Replacements in a minibinder against a nucleotidyltransferase domain protein

The target is a bacterial polymerase beta nucleotidyltransferase domain-containing protein.

Target sequence: MVIADPHLDEIVRLLKGYEPERIILFGSRARGDADEYSDYDLIVIKRTERPFLERLRDMVPYLVAFGRTADILVYTPEEFEQMGEVGLGWMVRQEGVVLYERPQDGSAQVV

Starting binder sequence: SFKEKVDLAPKTVQEGIDYFSLRDWRTVHAINRSLFENEPGSLEDRILLSLIIRFIEYKILEAEQ

Predicted starting complex, target first:
């Protein structure tokens, strides 16, 4: 699936300041059946000890800066791995498009 | 008198969140949806509440599968 969308580039750039492990697009824009009024549906994978609802509060400044309607949910890697094959877990596994993944730490092998 | 659920009228996002302990996602959805539709709150509060409502909708979807 090819996704060329400058608004996606913008929200990904903003969200890199949060230092996520991964950003995944799902929903109509990932399926390729969106129009210009469709929401952006994002999953952010973040290693964090913050409770789930506080992670949603953490997203508010990024959405203010983005200035468009988007839905962002934030899960830890472990929470995401443990999602079932129903509801959101099924949707993301069927249609999710990885927009960003944190680079591996292979560059740290040289002093 | 047993219309106490229709008398729930949270005035802040935090009050809406406190109802999550009910684990009745349709009731929690109705409470937070009402807050969203009737709360003139700040842009930030509206954004947070919309994320909360979207999460609740996925919980309802999971429960009904």
């Amino acid at each position: 699936m090819v996704i060329a969308d400058p608004h996606l580039d913008e929200i990904v750039r903003l969200l890199k300041g949060y230092e996520p492990e991964r950003i995944i697009l799902f929903g109509s824009r990932a399926r390729g059946d969106a129009d210009e009024y469709s929401d952006y549906d994002l999953i952010v994978i973040k290693r964090t000890e913050r409770p789930f609802l506080e992670r949603l509060r953490d997203m508010v400044p990024y959405l203010v800066a983005f200035g468009r309607t988007a839905d962002i949910l934030v899960y830890t890697p472990e929470e995401f791995e443990q999602m079932g094959e129903v509801g959101l877990g099924w949707m993301v596994r069927q249609e999710g498009v990885v927009l960003y993944e944190r680079p591996q730490d292979g560059s740290a092998q040289v002093v | 008198s047993f219309k106490e659920k229709v008398d729930l009228a949270p005035k802040t996002v935090q009050e809406g969140i406190d109802y999550f302990s009910l684990r009745d996602w349709r009731t929690v959805h109705a409470i937070n949806r009402s807050l969203f539709e009737n709360e003139p709150g700040s842009l930030e509060d509206r954004i947070l509440l919309s994320l909360i409502i979207r999460f609740i909708e996925y919980k309802i979807l999971e429960a009904e599968q």

Every structure and every change in binding described here is computed, and none is measured.

1. In the starting binder, the first incumbent, F55 on helix 3 rests against target F52. What does replacing F with I at position 55 do to predicted target engagement? It probably weakens it, and the incumbent stays. The design has no reliable bound structure, but a short, branched side chain may be a poor substitute for an aromatic ring here.

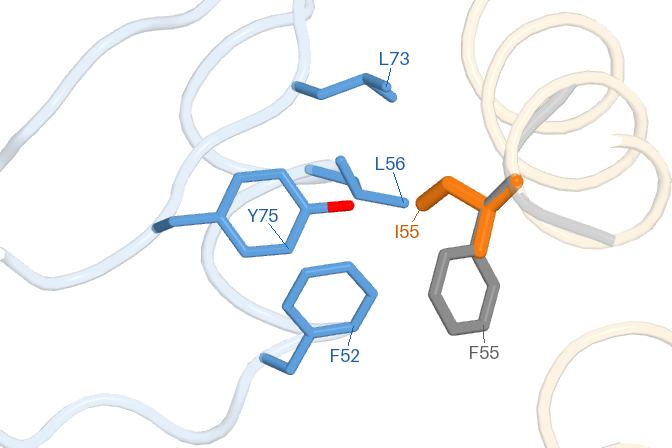
F to I at position 55, with the old side chain gray, the new one orange, and target F52, L56, L73 and Y75 blue. Here and below, any dashes link polar atoms that lie close in one sampled model; the text counts only contacts that most of the models share.

2. Binder L51, on helix 3, nestles among target L56, L63, D71 and I72. Does the design with L to I at position 51 hold the target more tightly? Seemingly not; its predicted grip loosens sharply, so L51 stays. Its placement on the target is uncertain. Isoleucine branches close to the backbone, which may suit neither this pocket nor the helix.

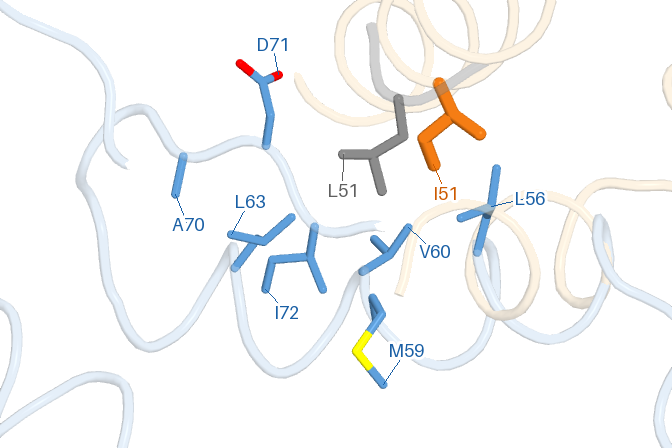
L to I at position 51, overlaid on the earlier pose, among target L56, L63, D71 and I72.

3. Binder E62, late in helix 3, only grazes target V86, G87 and L88. Is predicted binding up, down or flat after E to L at position 62? Far down, and the replacement is dropped. No dependable complex emerges. Such light contacts do not explain the loss, though this edge of the interface may prefer a polar group.

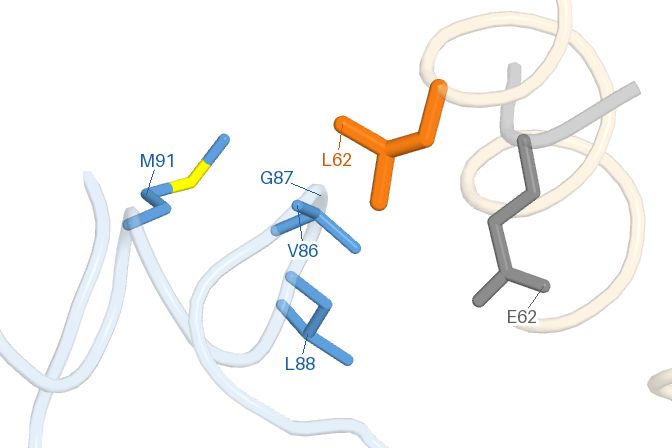
E to L at position 62, near target V86, G87, L88 and M91.

4. The next replacement is E to M at position 62, where the glutamate skims that same target loop. Is the binder expected to bind more or less avidly? Less avidly, it seems, so E62 remains. The bound arrangement is again unresolved. Flexible methionine costs less than leucine, but both results suggest that the acidic group is useful.

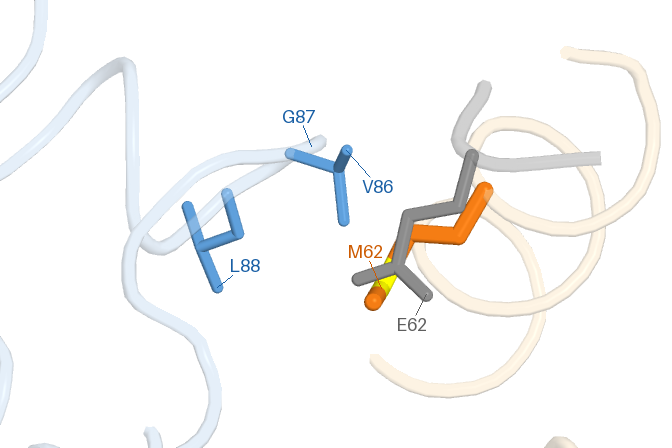
E to M at position 62, near target V86, G87 and L88.

5. Binder I47, on helix 3, lies against target V60, L63 and V64, while the terminal Q65 touches target V86 and hydrogen-bonds to the backbone of G87. With I to K at position 47 and Q to M at position 65, does the binder hold on any differently? Yes, it is predicted to lose much of its hold, and neither replacement is kept. There is no trustworthy pose to inspect. A charge on a hydrophobic patch is a plausible cause, but this design cannot separate the two changes.

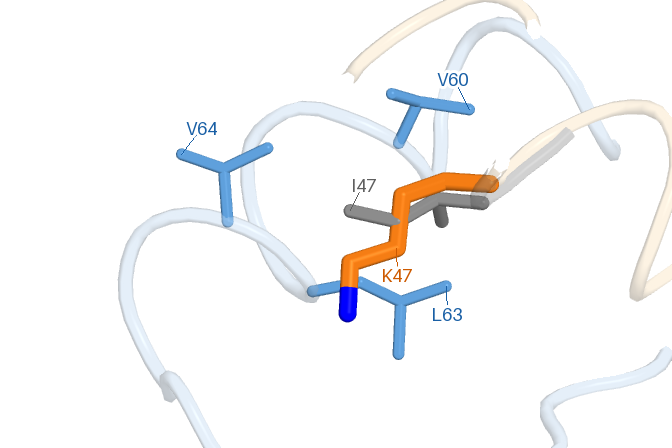
I to K at position 47, facing target V60, L63 and V64.

6. Binder Q14, on helix 1, hydrogen-bonds to target R57, and binder I47 covers target V60, L63 and V64. How does binding shift, if at all, with Q to V at position 14 and I to W at position 47? The prediction shifts steeply downward, and the incumbent stands. The new contacts cannot be assigned reliably. Valine cannot make the side-chain hydrogen bond and tryptophan may be too bulky, so either or both could be responsible.

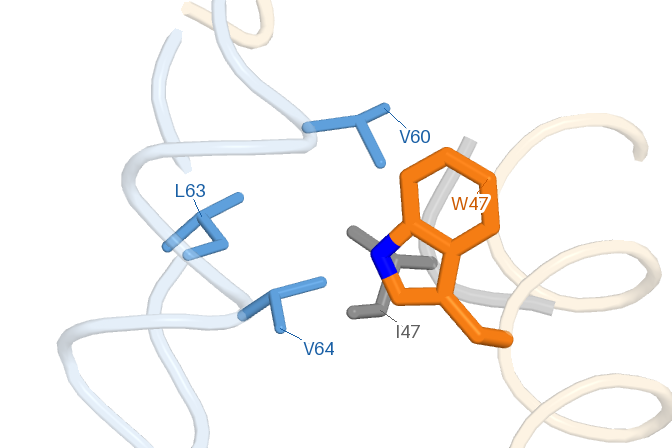
I to W at position 47, overlaid on the earlier pose, beside target V60, L63 and V64.

7. Binder E44, early in helix 3, leans on target V60. What is the predicted consequence of E to R at position 44 for engagement? Probably much weaker engagement, so E44 is retained. The design finds no convincing position on the target. Reversing the charge may be unfavorable near the target helix that carries R57, although the V60 contact alone does not explain the result.

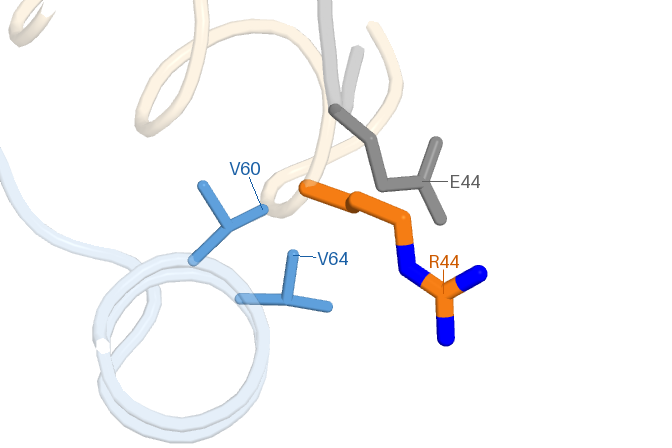
E to R at position 44, overlaid on the earlier pose, near target V60 and V64.

8. Binder L51 fills the space between target L56, L63, D71 and I72. Does L to M at position 51 give a tighter hold? Seemingly not; the modelled grip stays similar, and leucine is kept. Methionine preserves those contacts and reaches target M59, while binder S50 gains a hydrogen bond to target D71. A flexible, unbranched chain apparently fits where isoleucine does not, yet the extra contacts bring no clear benefit.

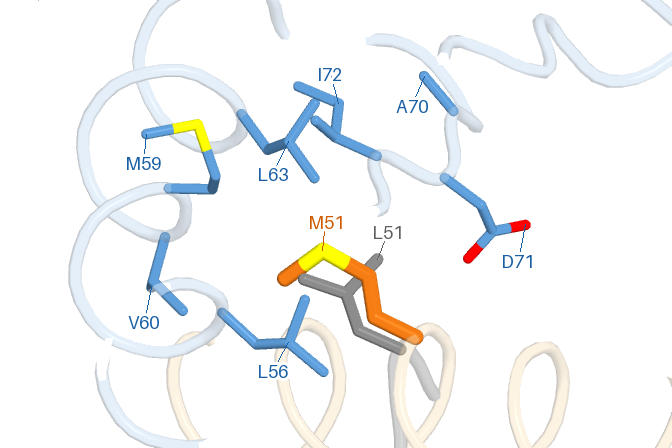
L to M at position 51, among target L56, M59, L63, D71 and I72.

9. Binder K11, on helix 1, has no lasting contact with the target. Up, down or flat: where does computed binding go after K to E at position 11? Up, and this design becomes the incumbent. E11 makes no steady contact either, but binder D7 gains a salt bridge to target R57, and binder P10 meets target L53 as binder F20 leaves it. The effect looks indirect, perhaps because a more negative helix 1 settles better beside R57.

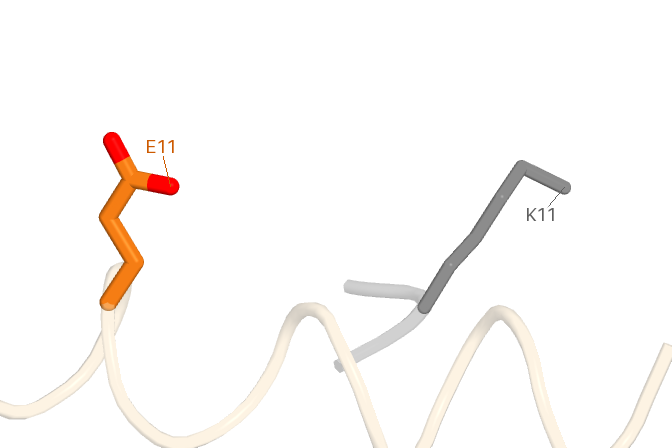
K to E at position 11, with the old binder overlaid on the new pose and no target residue near enough to draw.

10. Binder I47 faces the hydrophobic patch of target V60, L63 and V64. After I to K at position 47 alone, does the new incumbent bind more or less avidly? Far less avidly, the prediction suggests, so I47 stays. No credible bound structure results. Lysine is thus damaging without any change at position 65, probably because burying its charge against nonpolar side chains is costly.

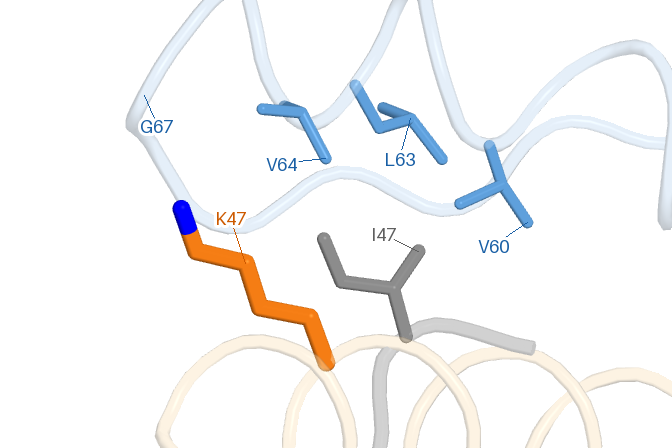
I to K at position 47, overlaid on the earlier pose, near target V60, L63, V64 and G67.

11. Binder R54, on helix 3, forms salt bridges with target D41 and D71 and lies along D71. If we swap in R to F at position 54, does the hold change? Yes, the predicted hold falls away badly, and the replacement is discarded. The binding geometry is left in doubt. A rigid, nonpolar ring is presumably a poor neighbor for these acidic groups.

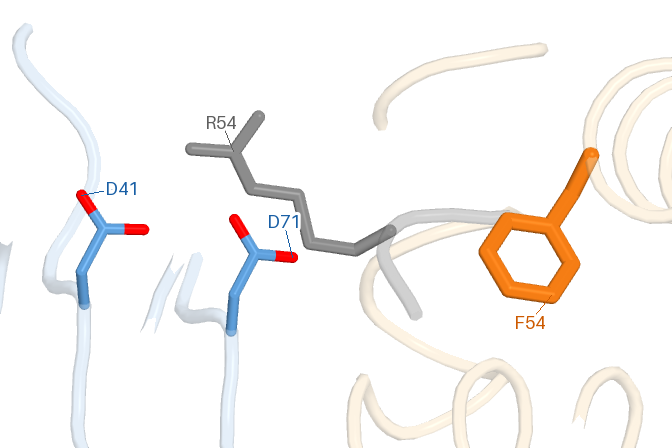
R to F at position 54, overlaid on the earlier pose, beside target D41 and D71.

12. Binder P10, on helix 1, touches target L53, and binder S50, on helix 3, just brushes target D71. How does binding shift with P to L at position 10 and S to A at position 50? It is predicted to shift upward, and both replacements enter the incumbent. L10 keeps the L53 contact, A50 has no stable partner, and binder K3 comes near the like-charged target R57. Both new residues favor helices more than the old ones, which may help, but neither can be credited alone.

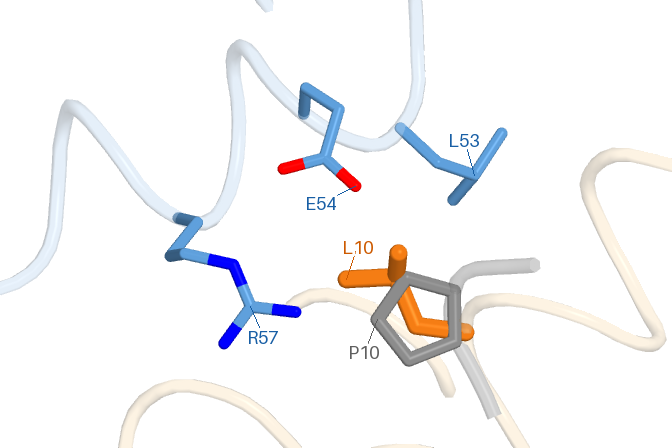
P to L at position 10, near target L53, E54 and R57.

13. Binder S34, on helix 2, makes no consistent target contact. What should S to D at position 34 do to predicted engagement? Probably nothing, and the incumbent is unchanged. D34 also lacks a partner, so the added charge is likely too remote to matter.

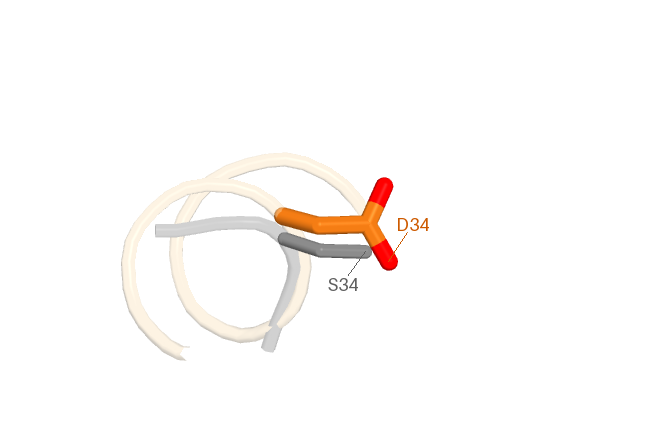
S to D at position 34, with no target residue close enough to show.

14. Neither binder Y19, in a loop, nor binder W25, on helix 2, steadily touches the target. Does the design with Y to P at position 19 and W to F at position 25 hold on more tightly? Seemingly not; its computed grip loosens, and both are set aside. The new residues also stay off the target, so contacts do not explain the loss. Either replacement might disturb the binder's own fold.

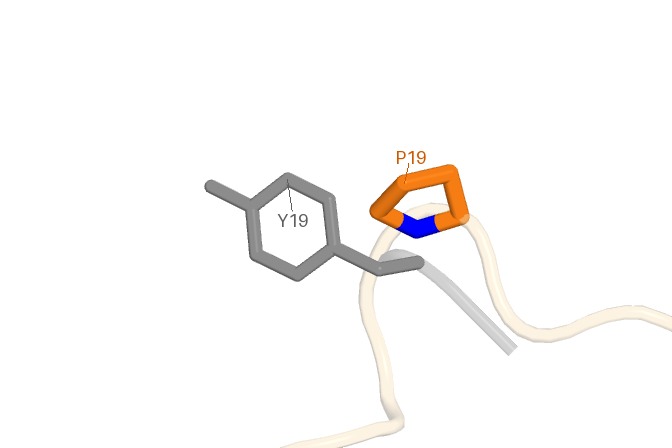
Y to P at position 19, with no target residue within drawing range.

15. Binder I17, on helix 1, now makes only glancing contact with target F52 and L53. Is binding up, down or flat after I to K at position 17? Up, by prediction, making this design the incumbent. K17 lies against target F52, and binder L10 extends to target E54. Lysine's long carbon chain may reach the ring while leaving its charge exposed to water.

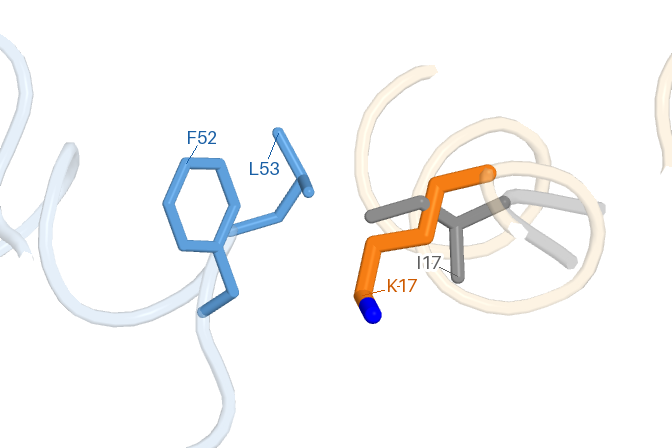
I to K at position 17, beside target F52 and L53.

16. Binder L10 sits against target L53 and E54. After L to Y at position 10, is binding expected to be more or less avid? Much less avid, it seems, so L10 remains. Tyrosine keeps both contacts and hydrogen-bonds to the side chain and backbone of E54, while binder L51 regains target I72. However, binder Q14 loses its hydrogen bonds to the backbone of target F52 and L53, and binder K17 leaves F52. The larger ring may gain its own bonds by displacing helix 1.

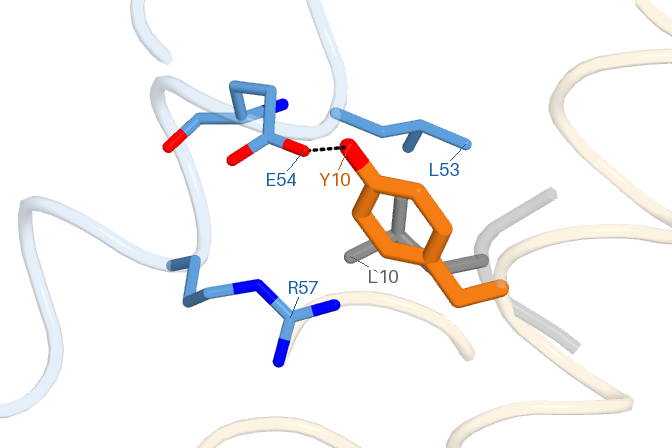
L to Y at position 10, near target L53, E54 and R57.

17. In the incumbent, F55 contacts target F52, L53 and L73. With F to L at position 55, does the binder hold on any differently? Yes, its modelled hold weakens, and F55 is kept. Leucine touches F52 and L73 but misses L53. Binder L51 picks up target I72, but binder L10 loses target E54 and binder Q14 loses its bonds to the target backbone. As with isoleucine, a smaller aliphatic chain seems unable to fill the ring's space.

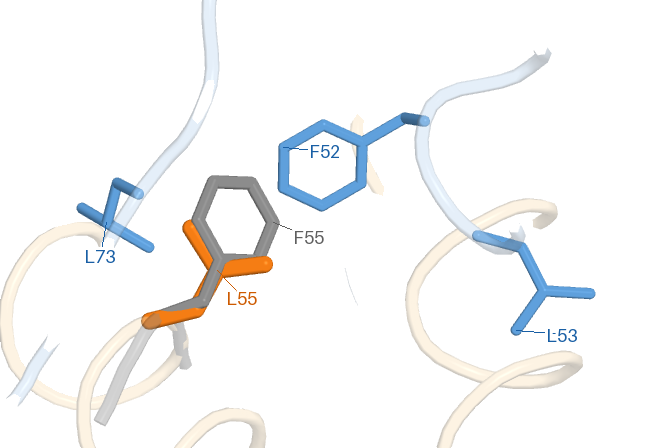
F to L at position 55, among target F52, L53 and L73.

18. Binder E62 now rests on target V86. How, if at all, does predicted binding shift with E to D at position 62? It does not shift appreciably, so E62 stays. D62 hydrogen-bonds to the backbone of target L88 and binder L51 reaches target I72, while binder Q65 loses its bond to the backbone of target G87. Set beside leucine and methionine, aspartate suggests that acidity matters more here than length.

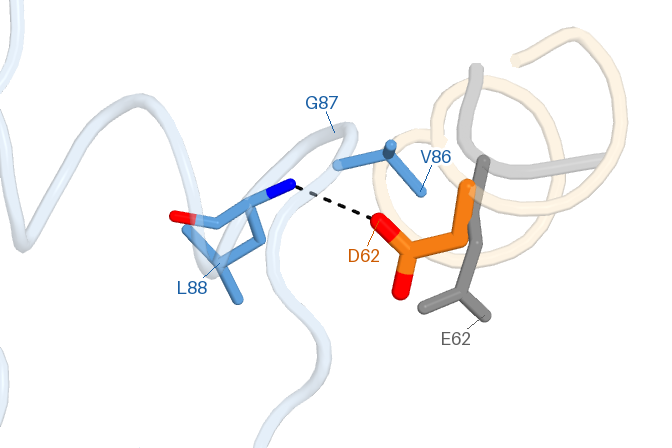
E to D at position 62, near target V86, G87 and L88.

19. Binder R54 pairs its charge with target D41 and D71. What does R to K at position 54 mean for predicted engagement? Probably no change, and the incumbent stands. K54 still lies against D71, but without the salt bridges. Those exact pairings therefore appear dispensable, and the contrast with phenylalanine points to a preference for a flexible, positive side chain.

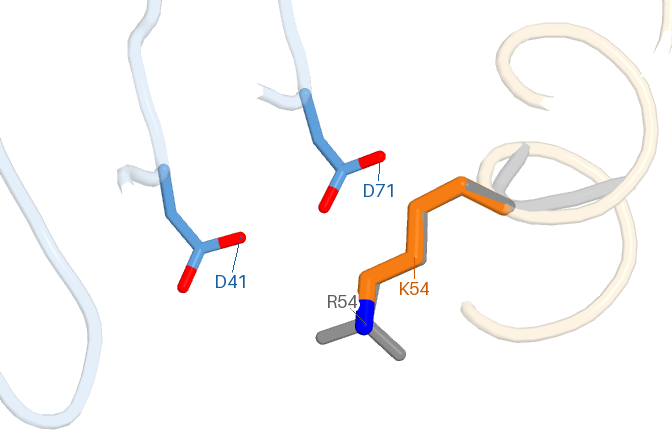
R to K at position 54, beside target D41 and D71.

The best overall is design 15, which is predicted to bind far better than the starting binder. It carries P to L at position 10, K to E at position 11, I to K at position 17 and S to A at position 50.

Final binder sequence: SFKEKVDLALETVQEGKDYFSLRDWRTVHAINRSLFENEPGSLEDRILLALIIRFIEYKILEAEQ

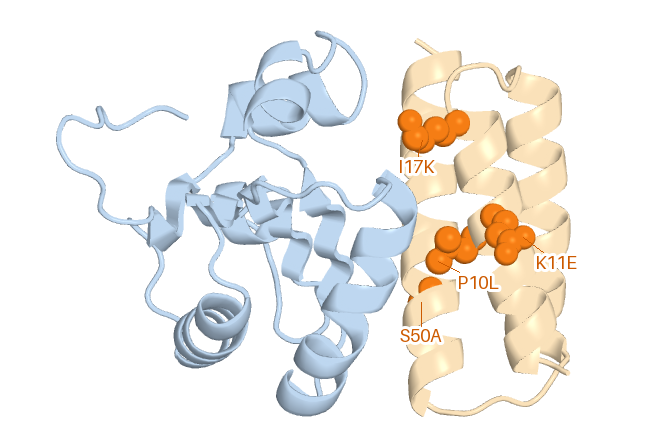
The final complex, with the target pale blue, the binder pale orange and side chains that differ from the start as orange spheres.

The predictions favor a hydrophobic face on binder helix 3, with I47 against target V60, L63 and V64, leucine or methionine at position 51 against target L56 and L63, and an aromatic F55 against target F52, L53 and L73. Binder L48 and Y58 extend this face in the model, though neither is varied. Around it, they favor glutamate over arginine at binder position 44, arginine or lysine at 54 beside target D71, and an acidic residue at 62.

The gains come from designs that alter helix 1 and leave that face intact. The favored binder has E11, K17 against target F52, and L10 against target L53 and E54, with L10 introduced only together with A50. In its modelled complex, binder D7 pairs with target R57 and binder Q14 bonds to the target backbone.

The predictions argue against lysine at binder position 47, isoleucine at 51, phenylalanine at 54, smaller aliphatic residues at 55, hydrophobic residues at 62 and tyrosine at 10. They also counsel care away from the interface, where replacements can lower predicted binding without touching the target.